Scientist: The surface this antibody Fv covers takes in strands, helices and the C-terminal tail of a bacterial GIY-YIG nuclease family protein.

The target sequence is MARAFYVYILASETRELYVGITNNLARRLVQHRDGTDPYRYVFRHATTRLVHVETAGEARDAIQREKQLKGWTRRRKLALIEETNPAWDDLTVAWRIL

The starting antibody is VH: QVQLVQSGAEVKKPGSSVKVSCKASGGSIRRFLISWVRQAPGQGLEWMGWILPLLGITNYAQKFQGRVIITADESSNTAYMELNSLKSEDTAVYYCAKNETEEDGGIHRLFLYHLEIWGQGTMVTVSS VL: DIVLTQTPLSLPVSLGDQASISCRSSQSLLASNGNTYLHWYLQKPGQSPKLLIYKVSNRASGVPDRFSGSGSGTDFTLKISRVEAEDLGVYFCSQFVQLYRATFGAGTKLELK

Computed backbone of the complex, before any changes:
């Protein structure tokens, strides 16, 4: 059974952004929201709203994409998010992830 | 060669429910993004929702929220659309269709796709 | 929410005519990767819709080259250089950029007269 990898963007209430990668999005989102990952940017900046998701079948493709996105300017990341999520909806609600 | 084959036509009374099946071949339903689209007689196409079993996620059109349930059964390689509290306005042909997601460097953008593979359609008639 | 407005709703033609169908989007369909996600479907009488053109101008497999798509941003056009009998039916434009729903135009019926 093919594995799935997720490249995602979280946002705070003030739209501070966090780019992440995981092979289990639901579990990772719980960790981000509960503060159970004390070494992560998300815990310190309250970036808990899921605003963008992409998928890959291979870890290396997801890792490369994560690096690419982390290298983008804030303006370019905002454009990516607003292309399909202009209202900045929380995708965990819209897609019934949690 | 992906194919989608739907269950047969149904005649229903108002207030009842219908569950239409969509059996996939040529790939695992787990990996497919499956949309449901309906078309009332003489009318255009109306998107109802989609399911991506791989992620365990669904998305429903606001008009159908609370009345539609889209599911998938991996063991039978079949997606289902259930529509509850039927009204005469729900008389339509119901299609399942596989969305083709944009792939760029091994990355799939879940929202950038088109409906390439369609089922044959299932007529649902709601009459008293 | 993205609205697709097709014109005309009915397009009577003679065989051999050139036909042109318009689709206008309420907002840009240009994605950050430079692609524009506007698609065209043909539904012949009694059949399921079939993909005709994807991403504005790319013909789906088996679609004759008399079909061409064009446009950018919010304004798009489907052209048929010489209408044949097999081209009759209803044409829909579509987008699936907004996360909550696909949007279809109301359709353009290409018919003889």
């Amino acid at each position: 059974m093919a594995r799935a990898f997720y490249v995602y963007i979280l946002a705070s209430e003030t739209r501070e952004l966090y780019v992440g990668i995981t092979n289990n999005l639901a579990r990772r989102l719980v960790q981000h929201r509960d503060g159970t990952d004390p070494y992560r940017y998300v815990f310190r900046h309250a970036t808990t709203r899921l605003v963008h998701v992409e998928t890959a079948g291979e870890a290396r493709d997801a890792i490369q994409r994560e690096k690419q996105l982390k290298g983008w300017t804030r303006r370019r990341k905002l454009a990516l998010i607003e292309e399909t999520n202009p209202a900045w909806d929380d995708l965990t609600v819209a897609w019934r992830i949690l | 060669q992906v194919q989608l084959v739907q269950s047969g036509a149904e005649v229903k009374k108002p207030g009842s429910s219908v569950k239409v099946s969509c059996k996939a071949s040529g790939g695992s339903i787990r990996r497919f993004l499956i949309s449901w689209v309906r078309q009332a007689p003489g009318q255009g196409l109306e998107w109802m929702g989609w399911i991506l079993p791989l992620l365990g996620i669904t998305n429903y059109a606001q008009k159908f929220q609370g009345r539609v349930i889209i599911t998938a059964d991996e063991s039978s390689n079949t997606a289902y659309m259930e529509l509850n509290s039927l009204k005469s306005e729900d008389t339509a042909v119901y299609y399942c269709a596989k969305n083709e997601t944009e792939e760029d460097g091994g990355i799939h953008r879940l929202f950038l796709y088109h409906l390439e593979i369609w089922g044959q359609g299932t007529m649902v008639t709601v009459s008293s | 929410d993205i609205v697709l407005t097709q014109t005309p709703l009915s397009l009577p033609v003679s065989l051999g005519d050139q036909a042109s169908i318009s689709c206008r989007s309420s907002q840009s369909l240009l994605a950050s990767n430079g692609n524009t996600y506007l698609h065209w479907y043909l539904q012949k009488p009694g059949q399921s819709p079939k993909l005709l053109i994807y991403k504005v101008s790319n013909r789906a497999s088996g679609v004759p080259d008399r079909f061409s798509g064009s446009g950018s941003g919010t304004d798009f056009t489907l052209k048929i250089s010489r209408v044949e009998a097999e081209d009759l039916g209803v044409y829909f434009c579509s987008q699936f950029v907004q996360l909550y729903r696909a949007t279809f135009g109301a359709g353009t019926k290409l018919e003889l007269k």

How do the two meet?

Colleague: The structures and binding changes here all come from a model's predictions, not from measurements. H: and L: mark the heavy and light chains, numbered sequentially, and unprefixed residues are the target's. CDR-H2 lies against Y6 and W95. CDR-H3 pairs with the strand at T55 and reaches E54 and E83, while CDR-L3 touches A94.

Scientist: What does H:R109->H do in CDR-H3?

Colleague: Predicted binding is reduced. The arginine forms salt bridges with E54 and E83, despite the positive R65 nearby. With histidine, the model cannot place the antibody confidently. A shorter, mostly neutral side chain probably serves those acids poorly, and we keep arginine.

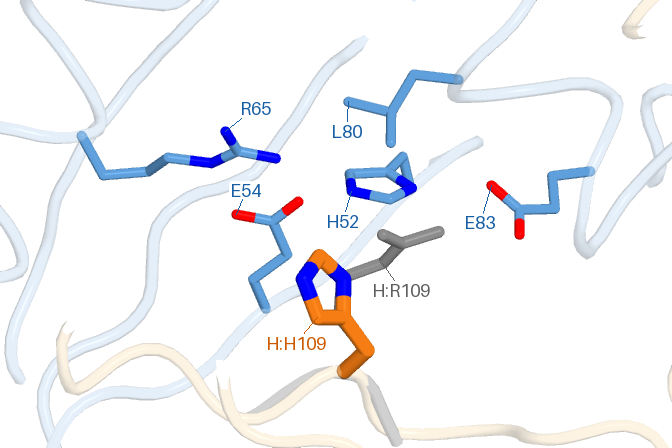
H:R109->H near E54, R65 and E83, with the old side chain gray, the new one orange and target residues blue. The close-ups each come from a single predicted structure, whose polar contacts are dashed; the discussion ignores those that don't recur across predictions.

Scientist: How about H:L54->I, H:H108->I and L:Q98->R together?

Colleague: That variant is more likely to bind, by the model, and becomes the baseline, the design later edits build on. In CDR-H2, leucine only grazes A4 and Y6, whereas H:I54 packs against A4 and T55 and hydrogen-bonds to Y6 through its backbone. H:I108 keeps the backbone pairing with T55, L:R98 brings CDR-L3 just within reach of A87 and D89, and H:R109 gains contact with L80. The branched isoleucine may fit the strand surface better, but the credit belongs to the set.

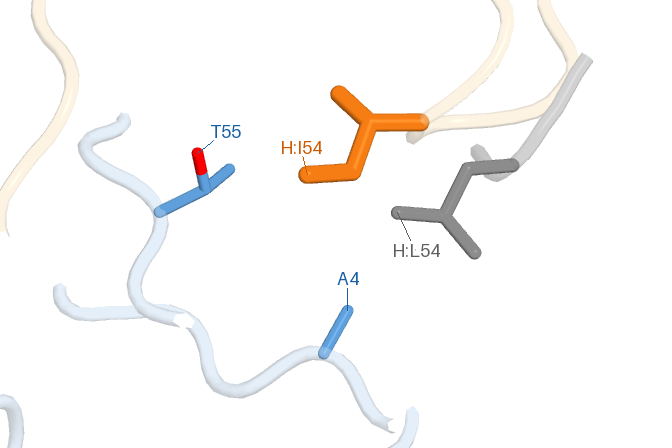
H:L54->I beside A4 and T55.

Scientist: And L:F96->R in CDR-L3?

Colleague: Predicted binding is essentially unchanged. Neither residue makes a lasting contact with the target, so the added charge has no evident partner. The baseline stays.

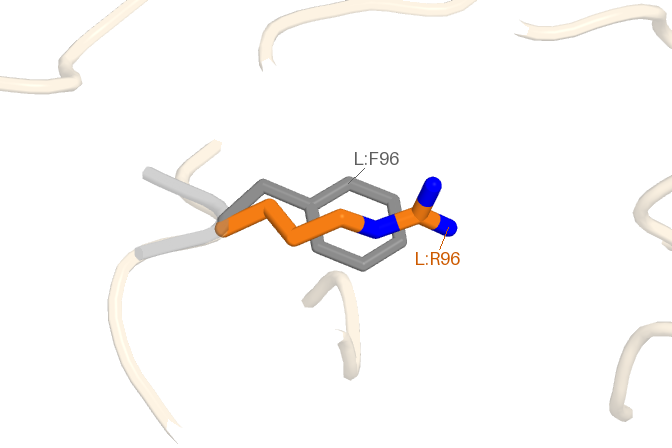
L:F96->R, with no target residue close enough to draw.

Scientist: What comes of H:I57->T in CDR-H2?

Colleague: It is computed to be favorable, and we carry it forward. Isoleucine rests against W95 and I97. Threonine hydrogen-bonds to the W95 backbone and lies against R96, suggesting that a small hydroxyl side chain suits the tail's exposed backbone. H:N59 loses a hydrogen bond to A94, but H:I54 gains packing with Y6, H:L55 with I97, and L:L99 with A94.

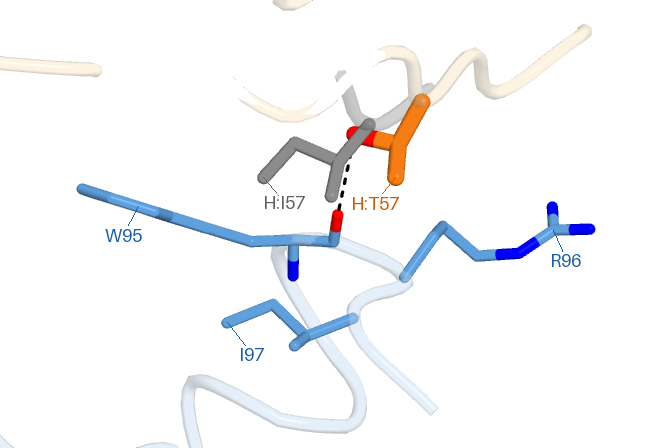
H:I57->T beside W95, R96 and I97.

Scientist: Suppose we combine H:G105->K, L:Y37->L and L:L99->D.

Colleague: Predicted binding is improved, making this the new baseline. The contacts don't explain why. H:K105 in CDR-H3 skims D61 as glycine does, and L:L37 in CDR-L1 sits against P86 as tyrosine does. In CDR-L3, L:D99 gives up leucine's backbone hydrogen bond and packing with D89 and only brushes A94.

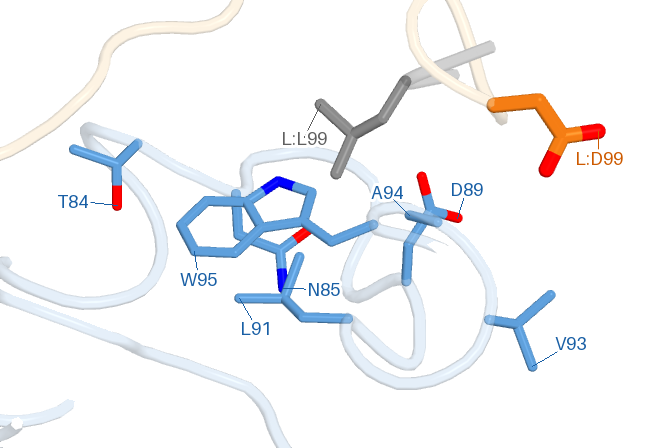
L:L99->D near D89 and A94.

Scientist: What about H:I54->L, H:I108->H and L:R98->N?

Colleague: By the model, this variant is far less likely to bind, so we drop it. No reliable pose emerges. In the baseline, H:I54 fits against A4, Y6 and T55, H:I108 pairs with T55, and L:R98 now forms a salt bridge with D89, which neutral asparagine cannot do. Both heavy-chain edits restore starting residues, so their effect may depend on the surrounding sequence.

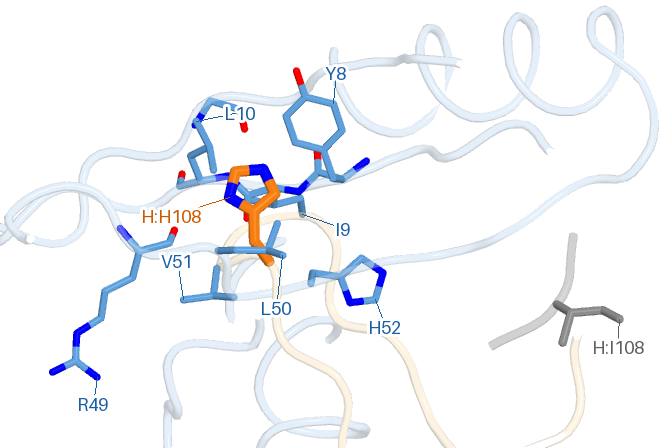
H:I108->H, with the variant overlaid on the baseline pose, near Y8, L50 and H52.

Scientist: How does the step with H:L55->F, H:I108->K and L:Y100->P fare?

Colleague: It is computed to be strongly unfavorable, and the model finds no convincing pose. The edits disturb H:L55's packing with Y6, W95 and I97, the position that pairs with T55, and L:Y100's packing with L91, A94 and W95. Proline removes an aromatic ring and constrains CDR-L3, but any of the edits could be responsible.

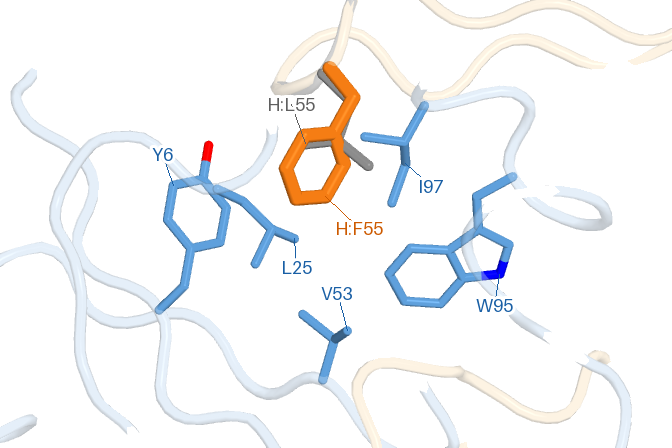
H:L55->F, with the variant overlaid on the baseline pose, near Y6, W95 and I97.

Scientist: And H:L112->H in CDR-H3?

Colleague: The model leaves predicted binding about the same. Leucine hardly reaches T84, while histidine hydrogen-bonds to its backbone. An exposed hydrogen bond may do little more than replace one with water. We keep leucine.

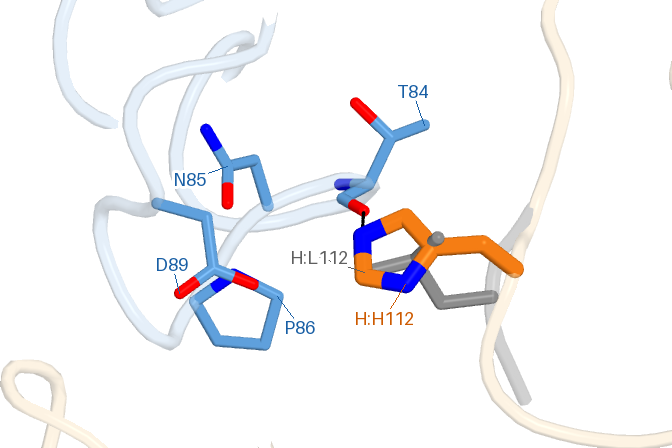
H:L112->H near T84, N85 and P86.

Scientist: What happens with H:T58->Y, H:N59->D and L:D99->M?

Colleague: They are computed to be roughly neutral, so the baseline holds. In CDR-H2, H:Y58 retains the backbone hydrogen bond to R96, and H:D59 adds a salt bridge to it. L:M99 regains a backbone bond to D89 and packing with A94. Meanwhile H:E102 comes close to the like-charged E83, which might offset those gains.

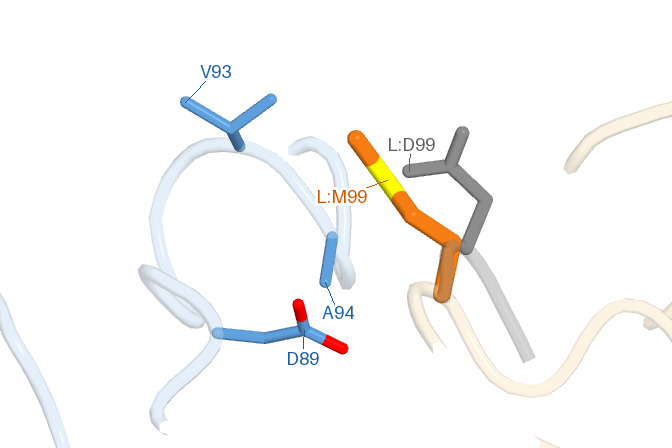
L:D99->M beside D89, V93 and A94.

Scientist: Is H:W50->F, in CDR-H2, any different?

Colleague: That edit is computed to be unfavorable, and tryptophan stays. Its broad ring covers W95 and R96, whereas phenylalanine only grazes A94. H:T58 loses its bond to R96 and L:R101 approaches that positive residue, although L:Y100 gains a hydrogen bond to N85. The larger ring seems to help hold the tail in place.

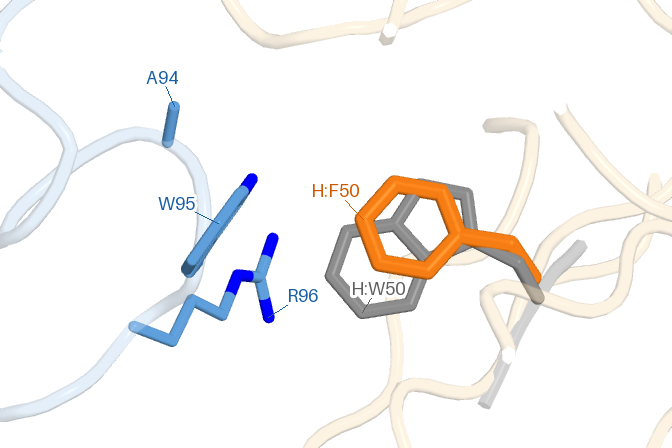
H:W50->F near A94, W95 and R96.

Scientist: What of H:R31->T, H:I54->T and H:R109->Y?

Colleague: Predicted binding is sharply reduced. In CDR-H1, H:R31 hydrogen-bonds to T55 and leans on A56, but threonine scarcely reaches T55. H:T54 hydrogen-bonds to Y6 yet loses isoleucine's packing. H:Y109 gains a hydrogen bond to R65 and loses the E83 salt bridge, and H:W50 slips off R96. The new polar contacts apparently cannot repay the lost reach, packing and charge.

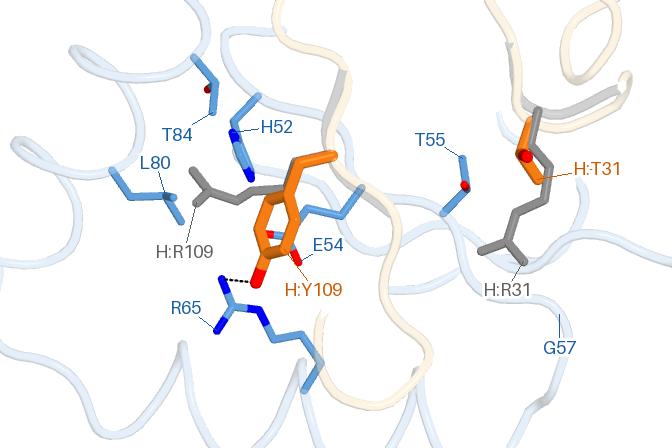
H:R109->Y and H:R31->T near E54, T55 and R65.

Scientist: Take H:I54->L, H:L55->V and H:G106->Q.

Colleague: That design is much less likely to bind, by the model. H:L54 keeps Y6 and T55 but loses A4, and the shorter H:V55 reaches only I97, leaving Y6 and W95. In CDR-H3, H:Q106 packs against D61, which glycine merely skims. H:R30 also loses its bond to A2, and H:W50 its contact with R96. Poorer filling of the hydrophobic patch is a plausible cause.

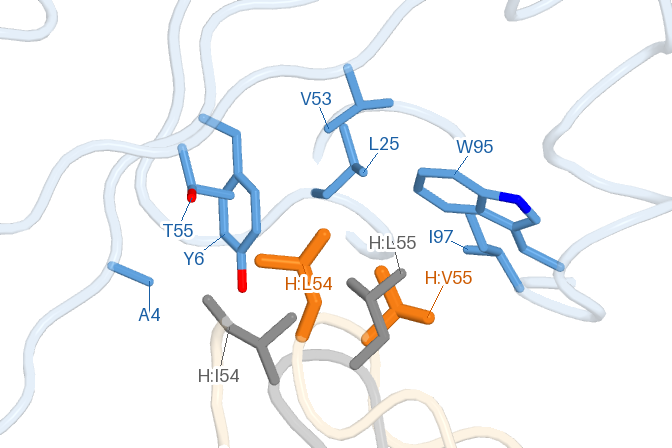
H:I54->L and H:L55->V near A4, Y6, W95 and I97.

Scientist: And H:I54->F, H:I108->Q and H:Y113->K?

Colleague: Predicted binding is greatly reduced, with no dependable pose. In the baseline, H:Y113 of CDR-H3 hydrogen-bonds to the E83 backbone and rests against P86. Lysine lacks that flat ring, and phenylalanine may crowd H:I54's place by Y6. The position pairing with T55 changes too, so the causes cannot be separated.

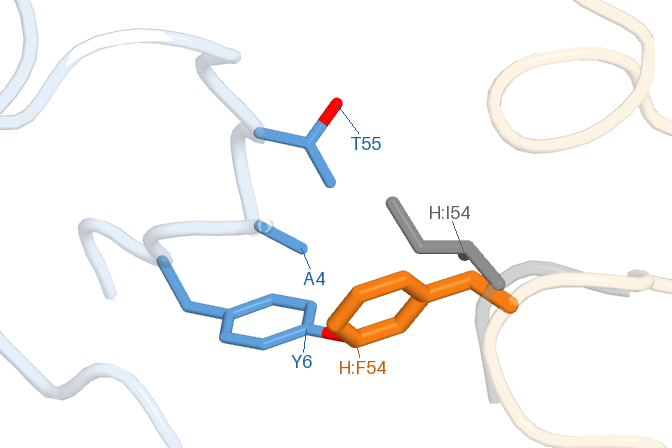
H:I54->F, with the variant overlaid on the baseline pose, near A4, Y6 and T55.

Scientist: Where do H:L110->E, L:N33->S and L:R98->Y take us?

Colleague: The combination is computed to be very unfavorable, and the pose becomes uncertain. H:L110 in CDR-H3 packs against W95, where a carboxylate would probably be costly to bury. L:N33 in CDR-L1 hydrogen-bonds to the E82 backbone and touches P86, which serine may be too short to do. Tyrosine also removes the charge that pairs with D89.

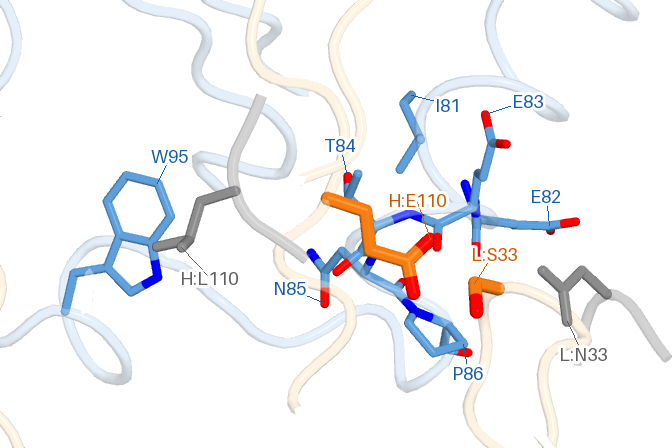
L:N33->S and H:L110->E, with the variant overlaid on the baseline pose, near E82, P86 and W95.

Scientist: How about H:K105->R, H:Y113->N and L:N33->A?

Colleague: The model rates that variant less likely to bind. Arginine skims D61 just as lysine does. H:N113 loses touch with the target, and L:A33 still meets E82 but without the hydrogen bond or the P86 contact. H:L33 gains packing with W95, while H:E102 nears E83. The looser hold around E82 and P86 probably matters most.

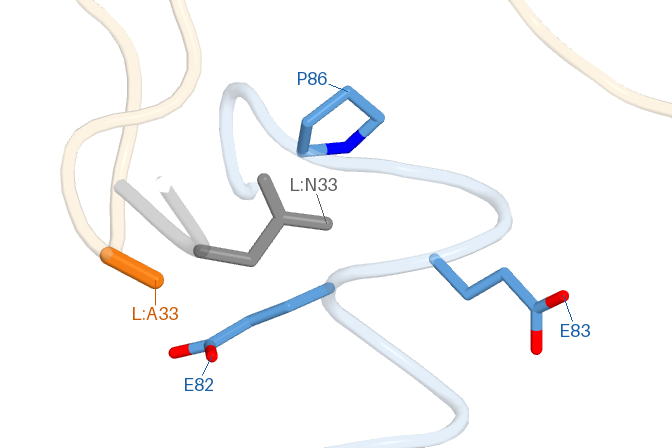
L:N33->A near E82, E83 and P86.

Scientist: What follows from H:R30->V, H:T57->Y and H:Y113->H?

Colleague: A large reduction in predicted binding. In CDR-H1, H:V30 loses arginine's packing and hydrogen bond with A2. H:Y57 packs against W95 and I97 and bonds to the I97 backbone instead of W95's, while H:W50 and H:T58 lose their contacts with R96. H:H113 only brushes E83 and P86. Tyrosine's bulk may displace the tail, though this step doesn't isolate it.

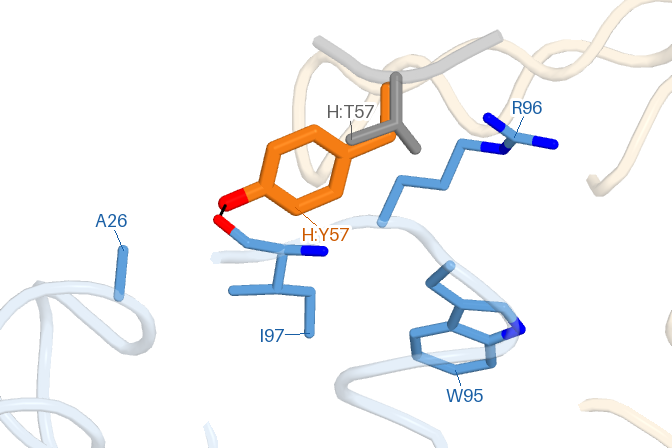
H:T57->Y near W95, R96 and I97.

Scientist: And H:W50->M, H:L55->F and L:S32->H?

Colleague: Together they are computed to be unfavorable. H:M50 abandons W95 and R96, much as phenylalanine does there. H:F55 keeps leucine's partners and adds L25, so the ring can be accommodated. In CDR-L1, L:H32 trades serine's bond to the P86 backbone for contacts with R15 and W88. H:R30 and H:R31 also lose A2 and A56. Losing tryptophan is a likely contributor, given its earlier single edit.

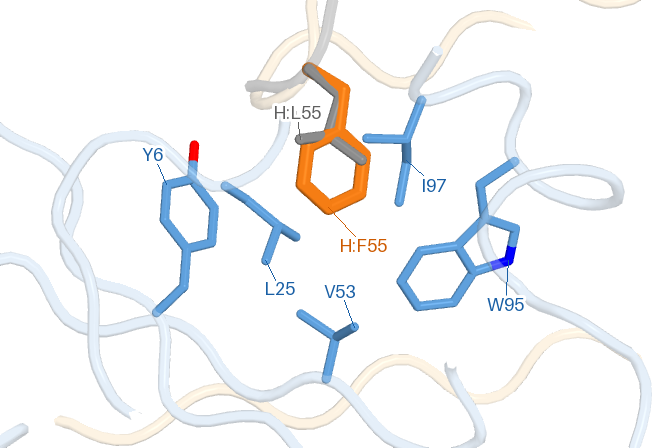
H:L55->F near Y6, L25, W95 and I97.

Scientist: What about H:L52->A, H:I108->L and H:Y113->I?

Colleague: Predicted binding is severely reduced, and the antibody shifts position. In CDR-H2, H:A52 touches I97 in place of W95. H:L108 lies against L29, its pairing with T55 gone, and H:I113 makes no lasting contact. H:R31, H:W50 and H:I54 lose packing too. Weakening several anchors together probably lets the pose slide.

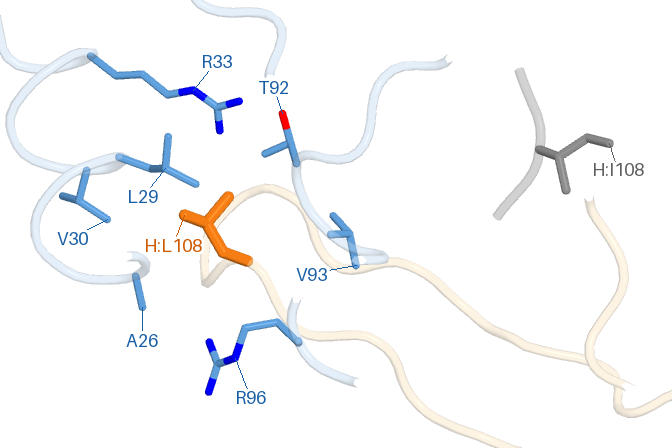
H:I108->L, with the old binder overlaid on the new pose, near A26, L29 and V30.

Scientist: Which design comes out best overall?

Colleague: The baseline carrying H:L54->I, H:I57->T, H:G105->K, H:H108->I, L:Y37->L, L:Q98->R and L:L99->D. It is far more likely to bind than the start, by the model, and its predicted interface is confident.

Its sequence is VH: QVQLVQSGAEVKKPGSSVKVSCKASGGSIRRFLISWVRQAPGQGLEWMGWILPILGTTNYAQKFQGRVIITADESSNTAYMELNSLKSEDTAVYYCAKNETEEDKGIIRLFLYHLEIWGQGTMVTVSS VL: DIVLTQTPLSLPVSLGDQASISCRSSQSLLASNGNTLLHWYLQKPGQSPKLLIYKVSNRASGVPDRFSGSGSGTDFTLKISRVEAEDLGVYFCSQFVRDYRATFGAGTKLELK

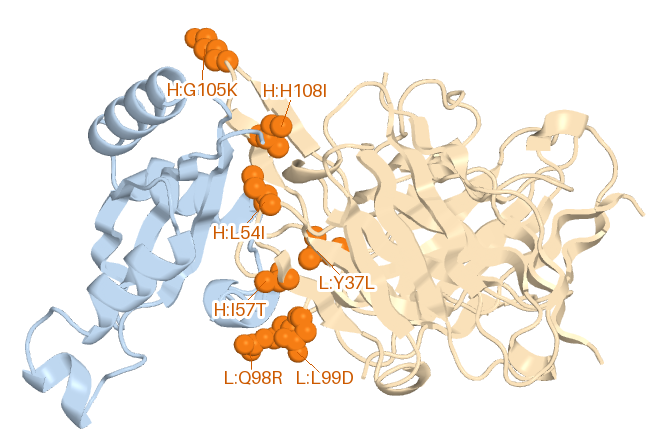
The whole complex, with the target pale blue, the binder pale orange and side chains that differ from the start as orange spheres.

Scientist: So what does this target want from a binder?

Colleague: The predictions favor hydrophobic cover around Y6 and W95, from H:W50, H:L52, H:I54, H:L55, H:L110 and L:Y100, with a small polar H:T57 bonding to the tail's backbone. They favor H:I108 pairing with T55, long arginines at H:R30 and H:R31 reaching A2 and T55, and positive charges at H:R109 and L:R98 facing E83 and D89. H:Y113 and L:N33 combine backbone hydrogen bonds to the target with packing against P86.

Single edits support H:W50, H:T57 and H:R109 most directly, while the rest is inferred from contacts and grouped edits. The predictions argue against shrinking the hydrophobic anchors, putting an acid against W95 or removing those arginines, and they show little reward for extra polar contacts at the rim.